# Substitutions in a nanobody designed against the toxin CcdB

The target was the toxin CcdB from Rhodobacterales, a member of a family known for poisoning bacterial DNA gyrase.

Target sequence: MARFSLHDLPGGGRVVNLQSDFLDWADTRVVAPLVPVEQGPPPAKHLNPMITLDDGQFVLIVQSMAAVRASALGPAVGDLSDHHDAITRAVDMVFQGF

Starting nanobody, 123 residues: EVQLVESGGGLVQPGGSLRLSCAASGFTLSEYVNSWVRQAPGKGLEWIGTIYTKGSVRYNPSLKSLVTISRDNSKNTLYLQMNSLRAEDTATYYCAAHKLSGIPLSDPDAGYWGQGTTVTVSS

Predicted complex (target, then binder):
């Protein structure tokens, strides 16, 4: 699976792979959840990018990222590489504050 | 004590309909994201659909025409209506709940699962 791959989890929930392809040898991936925009609080500027997909508008909750086994993600259902700059900025906000 | 208990499974003929229930106790179901998931014999888990805390529903596109998910908050119960059942719908059906920003794969406390109810579609 590639960086920014989109996955719908079997138990519910939608996640994006944040992990660099440099680490594709690892059996885990760092992912963050996508939540429909109307279901959660207003997104924080830069920290929680809004992502429009063909089935709705979602907010990336990057501060809730976690490592999961790559095998548990299943096949990708999409790709968010078009949002590279917004997602990367959000990740930088978590770790660097800028 | 937190519990999710599925019920309503059984034997049904092809073309039939069935409504499954998932009763939650120990927590408020509508404060969580709730999902129906199934596992056919010898197969992996298949996501059916998800109802969110504010009530919108997403479905697996391959099942969308066959299923309807609803929640009765006064009864703390999630429902799965299935229509036009076929032999390939034979499976154990589970309900699951997880926090809105949770990733139910990374933390046991991120999600709760029922023990499942079995649906057999056979003539």
């Amino acid at each position: 699976m590639a960086r920014f791959s989109l996955h719908d989890l079997p138990g519910g929930g939608r996640v994006v792979n944040l992990q660099s392809d440099f680490l594709d040898w690892a059996d885990t991936r760092v992912v963050a959840p996508l939540v429909p925009v109307e279901q959660g609080p207003p997104p924080a500027k830069h920290l929680n990018p809004m992502i429009t997909l063909d089935d709705g508008q979602f907010v990336l909750i990057v501060q809730s990222m976690a490592a999961v086994r790559a095998s548990a993600l299943g096949p990708a259902v999409g790709d968010l590489s078009d949002h590279h700059d917004a997602i990367t900025r959000a990740v930088d906000m978590v770790f660097q504050g800028f | 004590e937190v519990q999710l208990v599925e019920s309503g499974g059984g034997l049904v003929q092809p073309g039939g309909s069935l409504r499954l229930s998932c009763a939650a106790s120990g927590f408020t179901l509508s404060e969580y994201v709730n999902s129906w998931v199934r596992q056919a014999p010898g197969k992996g888990l298949e996501w059916i659909g998800t109802i969110y805390t504010k009530g919108s529903v997403r479905y697996n596109p391959s099942l969308k025409s066959l299923v309807t998910i609803s929640r009765d908050n006064s009864k703390n119960t999630l429902y799965l209506q299935m229509n036009s059942l076929r032999a390939e719908d034979t499976a154990t059906y589970y309900c699951a709940a997880h926090k809105l920003s949770g990733i139910p794969l990374s933390d046991p406390d991120a999600g709760y699962w029922g023990q499942g109810t079995t649906v057999t579609v056979s003539s």

The site included a turn formed by target P10, G11 and G12, a hydrophobic strand surface around V15, V31 and P33, a helical segment carrying E38 and Q39, and a charged patch of D8, R14 and D55. Numbering is sequential along each chain and follows no antibody scheme. All structures and binding outcomes here were computed predictions, and none was measured in an experiment.

In the starting model, the binder's second complementarity-determining loop (CDR2) met target Q39 and the charged patch, CDR3 lay over the hydrophobic surface, and framework residues V37, L45, W47 and W113 surrounded the turn. Each trial was made on the best design so far, called the template, and compared with it.

## The hydrophobic surface and the glycine turn

Trial 1 was I103L on the binder: predicted binding was far down against the template. In CDR3, I103 had rested on target V15, V31 and P33, whereas the leucine variant could not be placed reliably on the target. The two side chains share size and hydrophobicity but branch at different carbons, which suggested that shape mattered here.

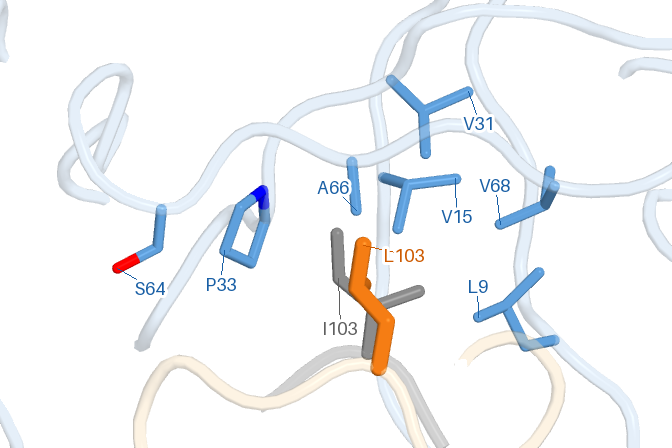
I103L, with the old side chain in gray, the new one in orange and target residues, including V15, V31 and P33, in blue. The close-ups each come from a single predicted structure, whose polar contacts are dashed; a bond that most other predictions lack is treated as absent in the text.

When Y52F+H98T was made in trial 2, predicted binding fell steeply. Binder Y52 in CDR2 had lain against target P36 and Q39, and H98 in CDR3 against target G12. One substitution removed a hydroxyl and the other replaced a ring with a short branched side chain. No dependable complex emerged, and the loss could not be assigned to either alone.

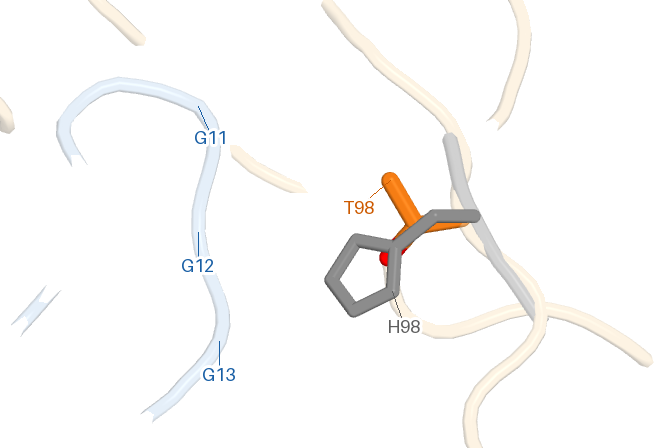
H98T laid onto the template's pose, beside target G11, G12 and G13.

Trial 3 considered S35F. Relative to the template, modelled affinity was greatly lowered. The binder's CDR1 serine had formed a hydrogen bond to the backbone of target G11. Phenylalanine has no hydroxyl for that bond and probably crowded the turn, although the variant's placement was too uncertain to show a clash.

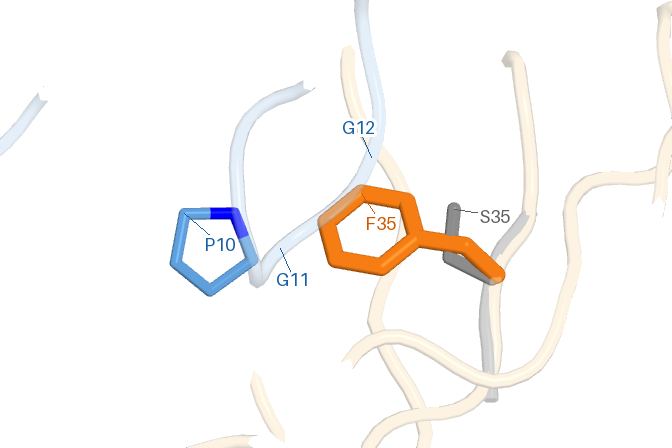
S35F superimposed on the template's pose, with target P10, G11 and G12.

With Y52I+L105F introduced in trial 4, the predicted verdict for binding was severe impairment. The binder lost the aromatic ring that had met target P36 and Q39, while its CDR3 leucine, previously against target L9, V68 and A72, became a larger, stiffer residue. Either change could have spoiled the fit, and no credible pose was available to separate them.

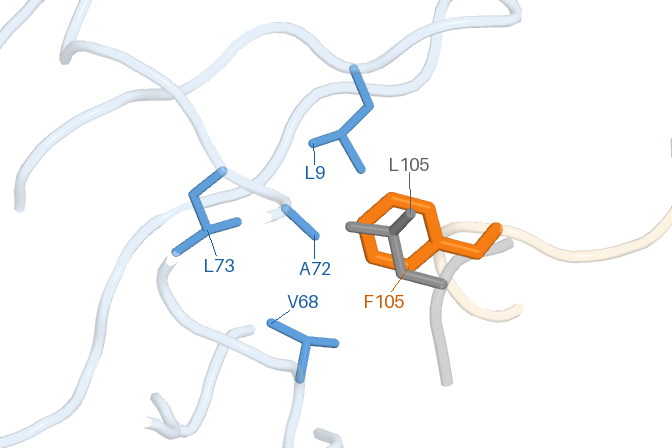
L105F among target L9, V68, A72 and L73.

Trial 5 flagged S101I as probably looser than the template, by prediction. Binder S101 in CDR3 had only grazed target P33, I61 and S64. Isoleucine might have suited the two nonpolar neighbours, but the variant had no well-defined position on the target, perhaps for lack of room. The starting design remained the template.

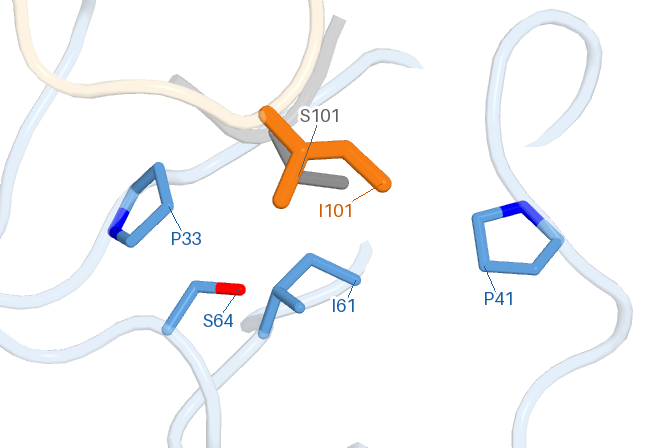
S101I near target P33, P41, I61 and S64.

## CDR2 at target Q39 and the charged patch

The S56A variant of trial 6 looked like a better binder than the template in the prediction. Binder S56 had hydrogen-bonded to target Q39. Alanine packed against that residue instead, and binder T53 gained a hydrogen bond to its backbone. Removing the hydroxyl may have let CDR2 settle more favorably around the glutamine, so that one polar contact was exchanged for another. S56A was carried forward.

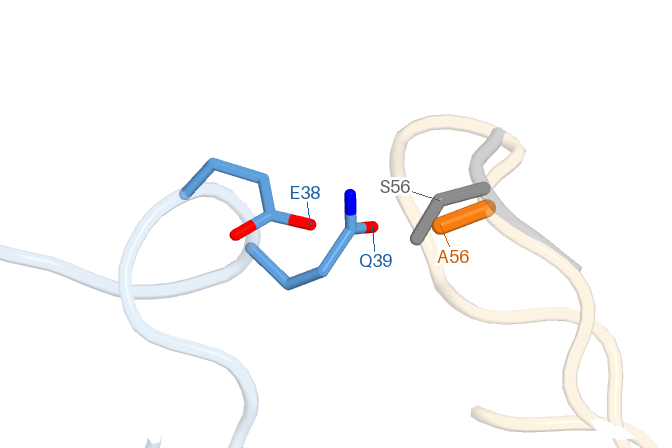
S56A beside target E38 and Q39.

Trial 7 put Y52S on the binder: computed binding was sharply down against the new template. Serine kept a hydroxyl but lacked the ring that had covered target P36 and Q39, and the complex became uncertain. Aromatic rings often stack well on proline, and this single substitution suggested that the tyrosine's broad face was an important support.

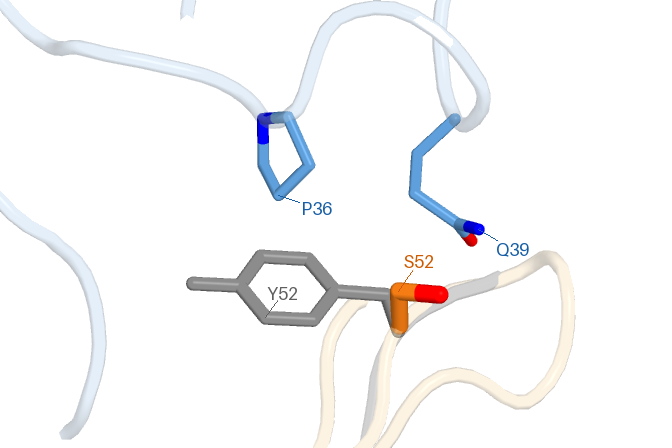
Y52S laid onto the template's pose, facing target P36 and Q39.

Making Y52W+R58K in trial 8 sent predicted binding far down. Binder R58 had formed salt bridges with target D8 and D55 and leaned on F58, despite the nearby positive charge of target R14. Lysine retained the charge without the flat guanidinium group that helps arginine span two acids, while tryptophan enlarged the ring beside target P36 and Q39. No trustworthy pose resulted, and neither substitution was tested alone.

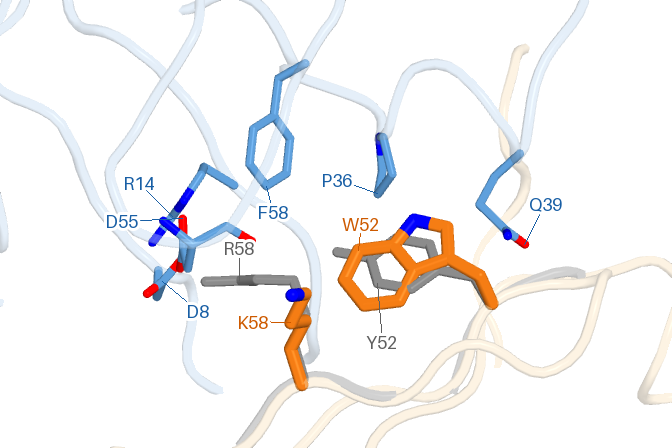
Y52W+R58K overlaid on the template's pose, with target D8, R14, P36, Q39, D55 and F58.

## CDR3 around target P33 and I61

Trial 9 considered I103H, and expected affinity was much lower than the template's. Here binder I103 had been in contact with target V31 and P33, and the histidine variant found no convincing position. A flat, polar imidazole was probably a poor match for side chains that offered it no hydrogen-bonding partner.

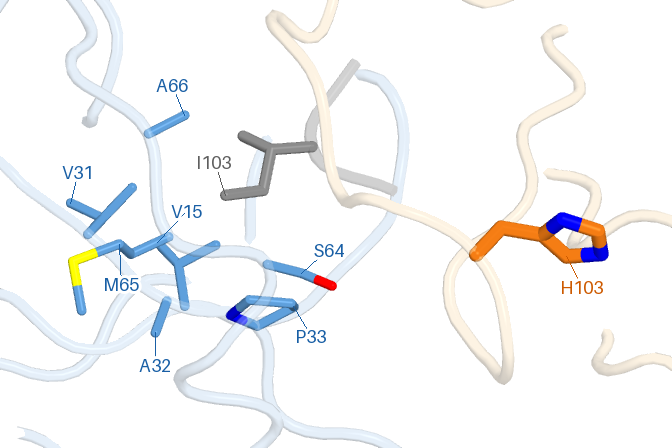
I103H laid onto the template's pose, near target V15, V31, P33 and A66.

Once S101M was introduced in trial 10, the computed verdict was a large impairment of binding. In this template, binder S101 had sat against target I61. Methionine is unbranched and more flexible than the isoleucine tried earlier, yet it too left the complex unresolved. Both results pointed to a preference for a small or polar residue at this position.

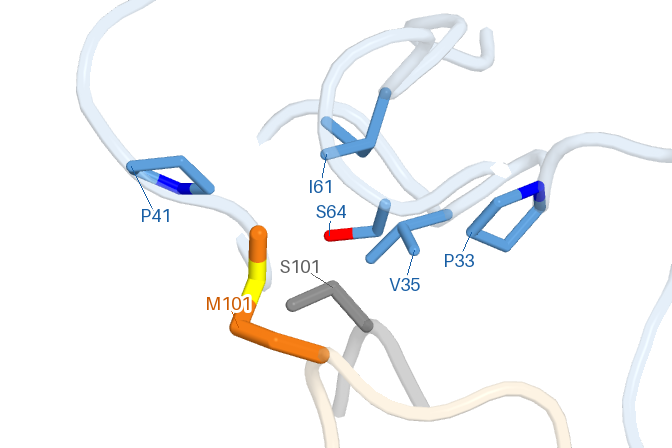
S101M with target P33, V35, P41, I61 and S64.

Trial 11 flagged Y52M+S101I as probably far looser than the template in the model. A flexible chain replaced the binder's ring at target P36 and Q39, and extra bulk returned beside target I61. The variant could not be positioned with confidence. S101I had already been unfavorable on the earlier template, so the share due to Y52M remained unknown.

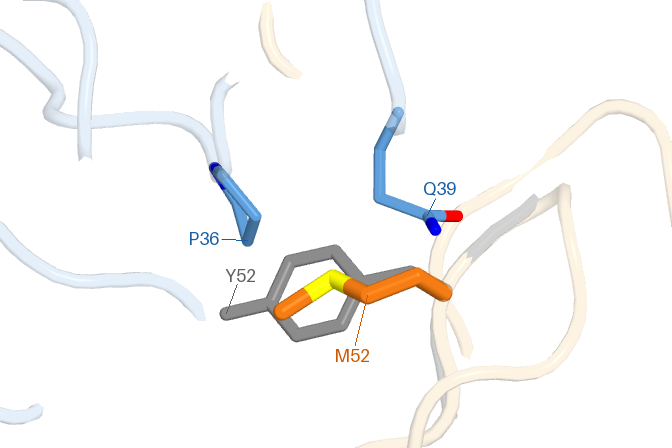
Y52M superimposed on the template's pose, next to target P36 and Q39.

## The glycine turn and the surrounding binder loops

In trial 12, the modelled S35N variant looked like a better binder than the template. By then binder S35 only brushed target G11 and G12, and asparagine was similarly slight in its contact with G11, G12 and G13. The clearer changes lay elsewhere. Binder W47 gained a backbone-to-backbone hydrogen bond with target P10, binder R58 packed against target R14, and binder S101 hydrogen-bonded to target S64.

Meanwhile, binder V37, H98 and L105 lost their packing against target P10, G12 and L9, respectively. The asparagine's own contacts did not explain the gain, which may have come from a small reseating of the interface. S35N joined S56A in the template.

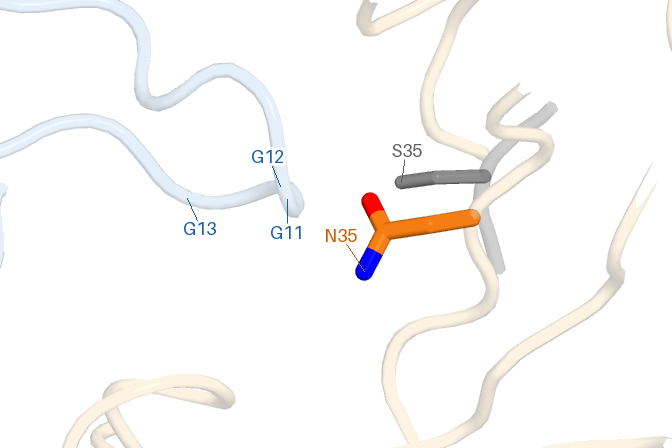
S35N beside target G11, G12 and G13.

When K54T+P104A was made in trial 13, predicted binding dropped heavily. Binder K54 in CDR2 had held target Q39 through packing and a backbone hydrogen bond, while P104 in CDR3 had rested on target G12. Threonine offered less reach than lysine, and losing proline could have loosened the loop. With two substitutions and no reliable pose, neither explanation could be singled out.

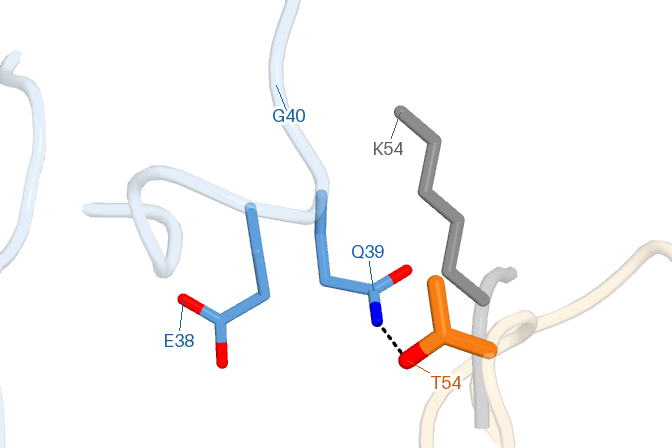
K54T near target E38, Q39 and G40.

## CDR3 along the target's strands

Trial 14 considered L105A+S106A. Relative to the template, predicted affinity was raised. Binder L105 had packed against target G11, and S106 against target V68. Afterwards A105 only skimmed target L9, V68 and A72, and A106 did the same at target A66, A67 and V68. Binder P104 also lost its packing against target G12.

These lighter contacts did not account for the improvement. Smaller side chains may have eased the fit of CDR3, but neither substitution could be credited separately. Both were carried forward.

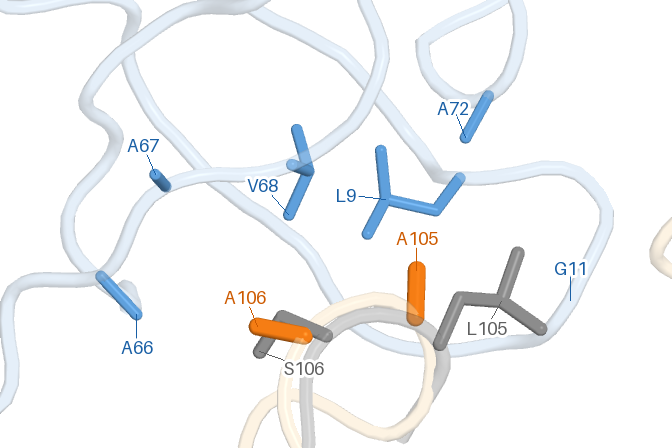
L105A+S106A with target L9, G11, A66, A67, V68 and A72.

With I103M introduced in trial 15, the predicted verdict for binding was impairment. Binder I103 had contacted target V15, A32 and P33. Methionine kept V15 and P33, lost A32, and reached target V31, M65 and A66. Its wider reach brought no net benefit, possibly because a flexible chain costs more to hold in place than the compact, beta-branched isoleucine. The template kept I103.

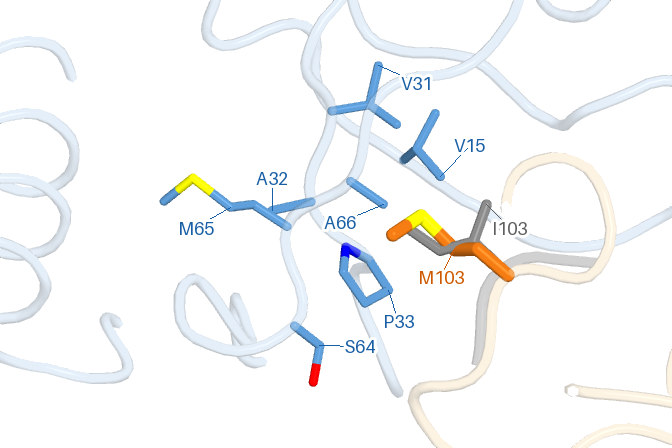
I103M against target V15, V31, A32, P33, M65 and A66.

Trial 16 flagged T53Q+I103K as probably much looser than the template, according to the prediction. Binder T53 had hydrogen-bonded to target Q39 through both backbone and side chain, an arrangement that the longer glutamine might not reproduce. Lysine brought a charge to the nonpolar surface of target V15, A32 and P33. The variant had no settled pose. The earlier results at binder position 103 made lysine a plausible cause, without clearing T53Q.

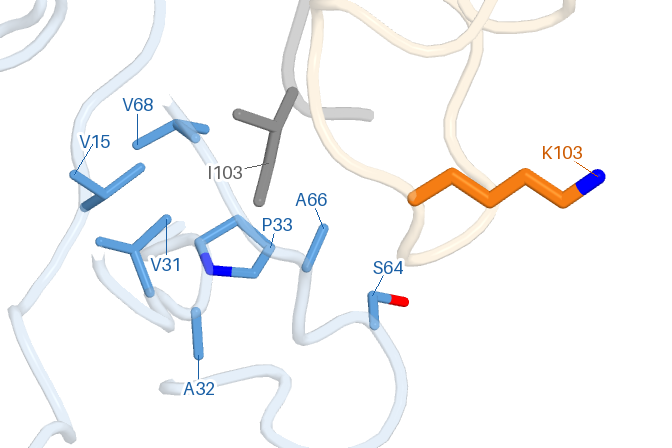
I103K laid onto the template's pose, near target V15, V31, A32 and P33.

The A105Y variant of trial 17 looked like a worse binder than the template in the model. Where the binder's alanine had made only glancing contact, tyrosine packed against target L9, G11 and A72 and hydrogen-bonded to the G11 backbone. The added contacts did not explain the decline, although a cost of accommodating bulk would agree with trial 14. The alanine was retained.

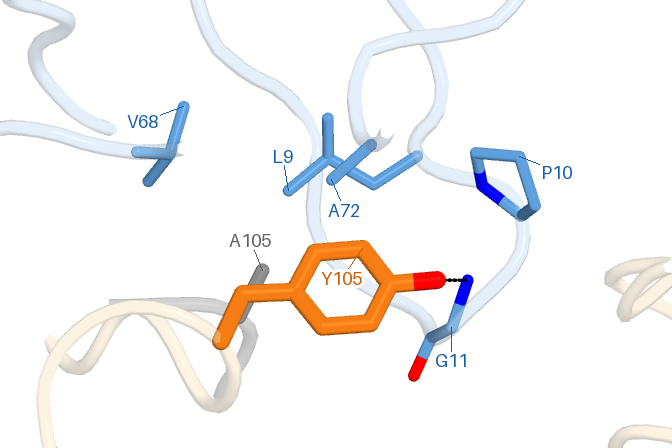
A105Y among target L9, P10, G11, V68 and A72.

## The whole interface

The best design was the template from trial 14, carrying S35N+S56A+L105A+S106A. It was predicted to bind far better than the starting nanobody, and its interface was modelled with confidence.

Final sequence: EVQLVESGGGLVQPGGSLRLSCAASGFTLSEYVNNWVRQAPGKGLEWIGTIYTKGAVRYNPSLKSLVTISRDNSKNTLYLQMNSLRAEDTATYYCAAHKLSGIPAADPDAGYWGQGTTVTVSS

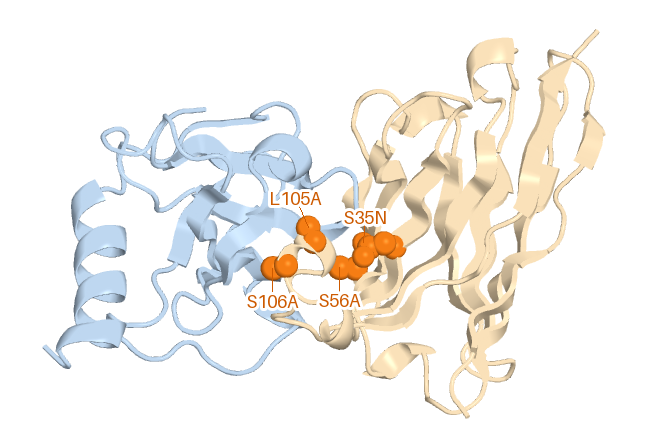
The final complex, with the target in pale blue, the binder in pale orange and the side chains of S35N+S56A+L105A+S106A as orange spheres.

The predictions favored a binder whose CDR2 gathered around target Q39. Binder Y52 supplied a ring against target P36 and Q39, T53 and K54 supplied hydrogen bonds, and A56 added a small nonpolar contact. Every variant that replaced Y52 fared much worse, although only serine was tested alone. Binder R58 bridged target D8 and D55, but like T53 and K54 it was changed only in a pair, so its individual importance was inferred largely from its contacts.

In CDR3, the favored residues were a hydrophobic L100 against target V35 and Q39, a small polar S101 beside target I61 and S64, and specifically isoleucine at 103 over target V15, A32 and P33. Alanines at binder 105 and 106 were preferred as a pair. At the turn, the unchanged hydrophobic framework residues V37, L45, W47 and W113 enclosed target P10 and G11, and asparagine was the best residue tried at binder position 35.

The predictions argued against large aromatics at binder positions 35 and 105, larger hydrophobic side chains at 101, and even conservative replacements of I103. Overall, they favored keeping the shapes of the central side chains and leaving their neighbours small, since extra contacts alone did not raise predicted affinity.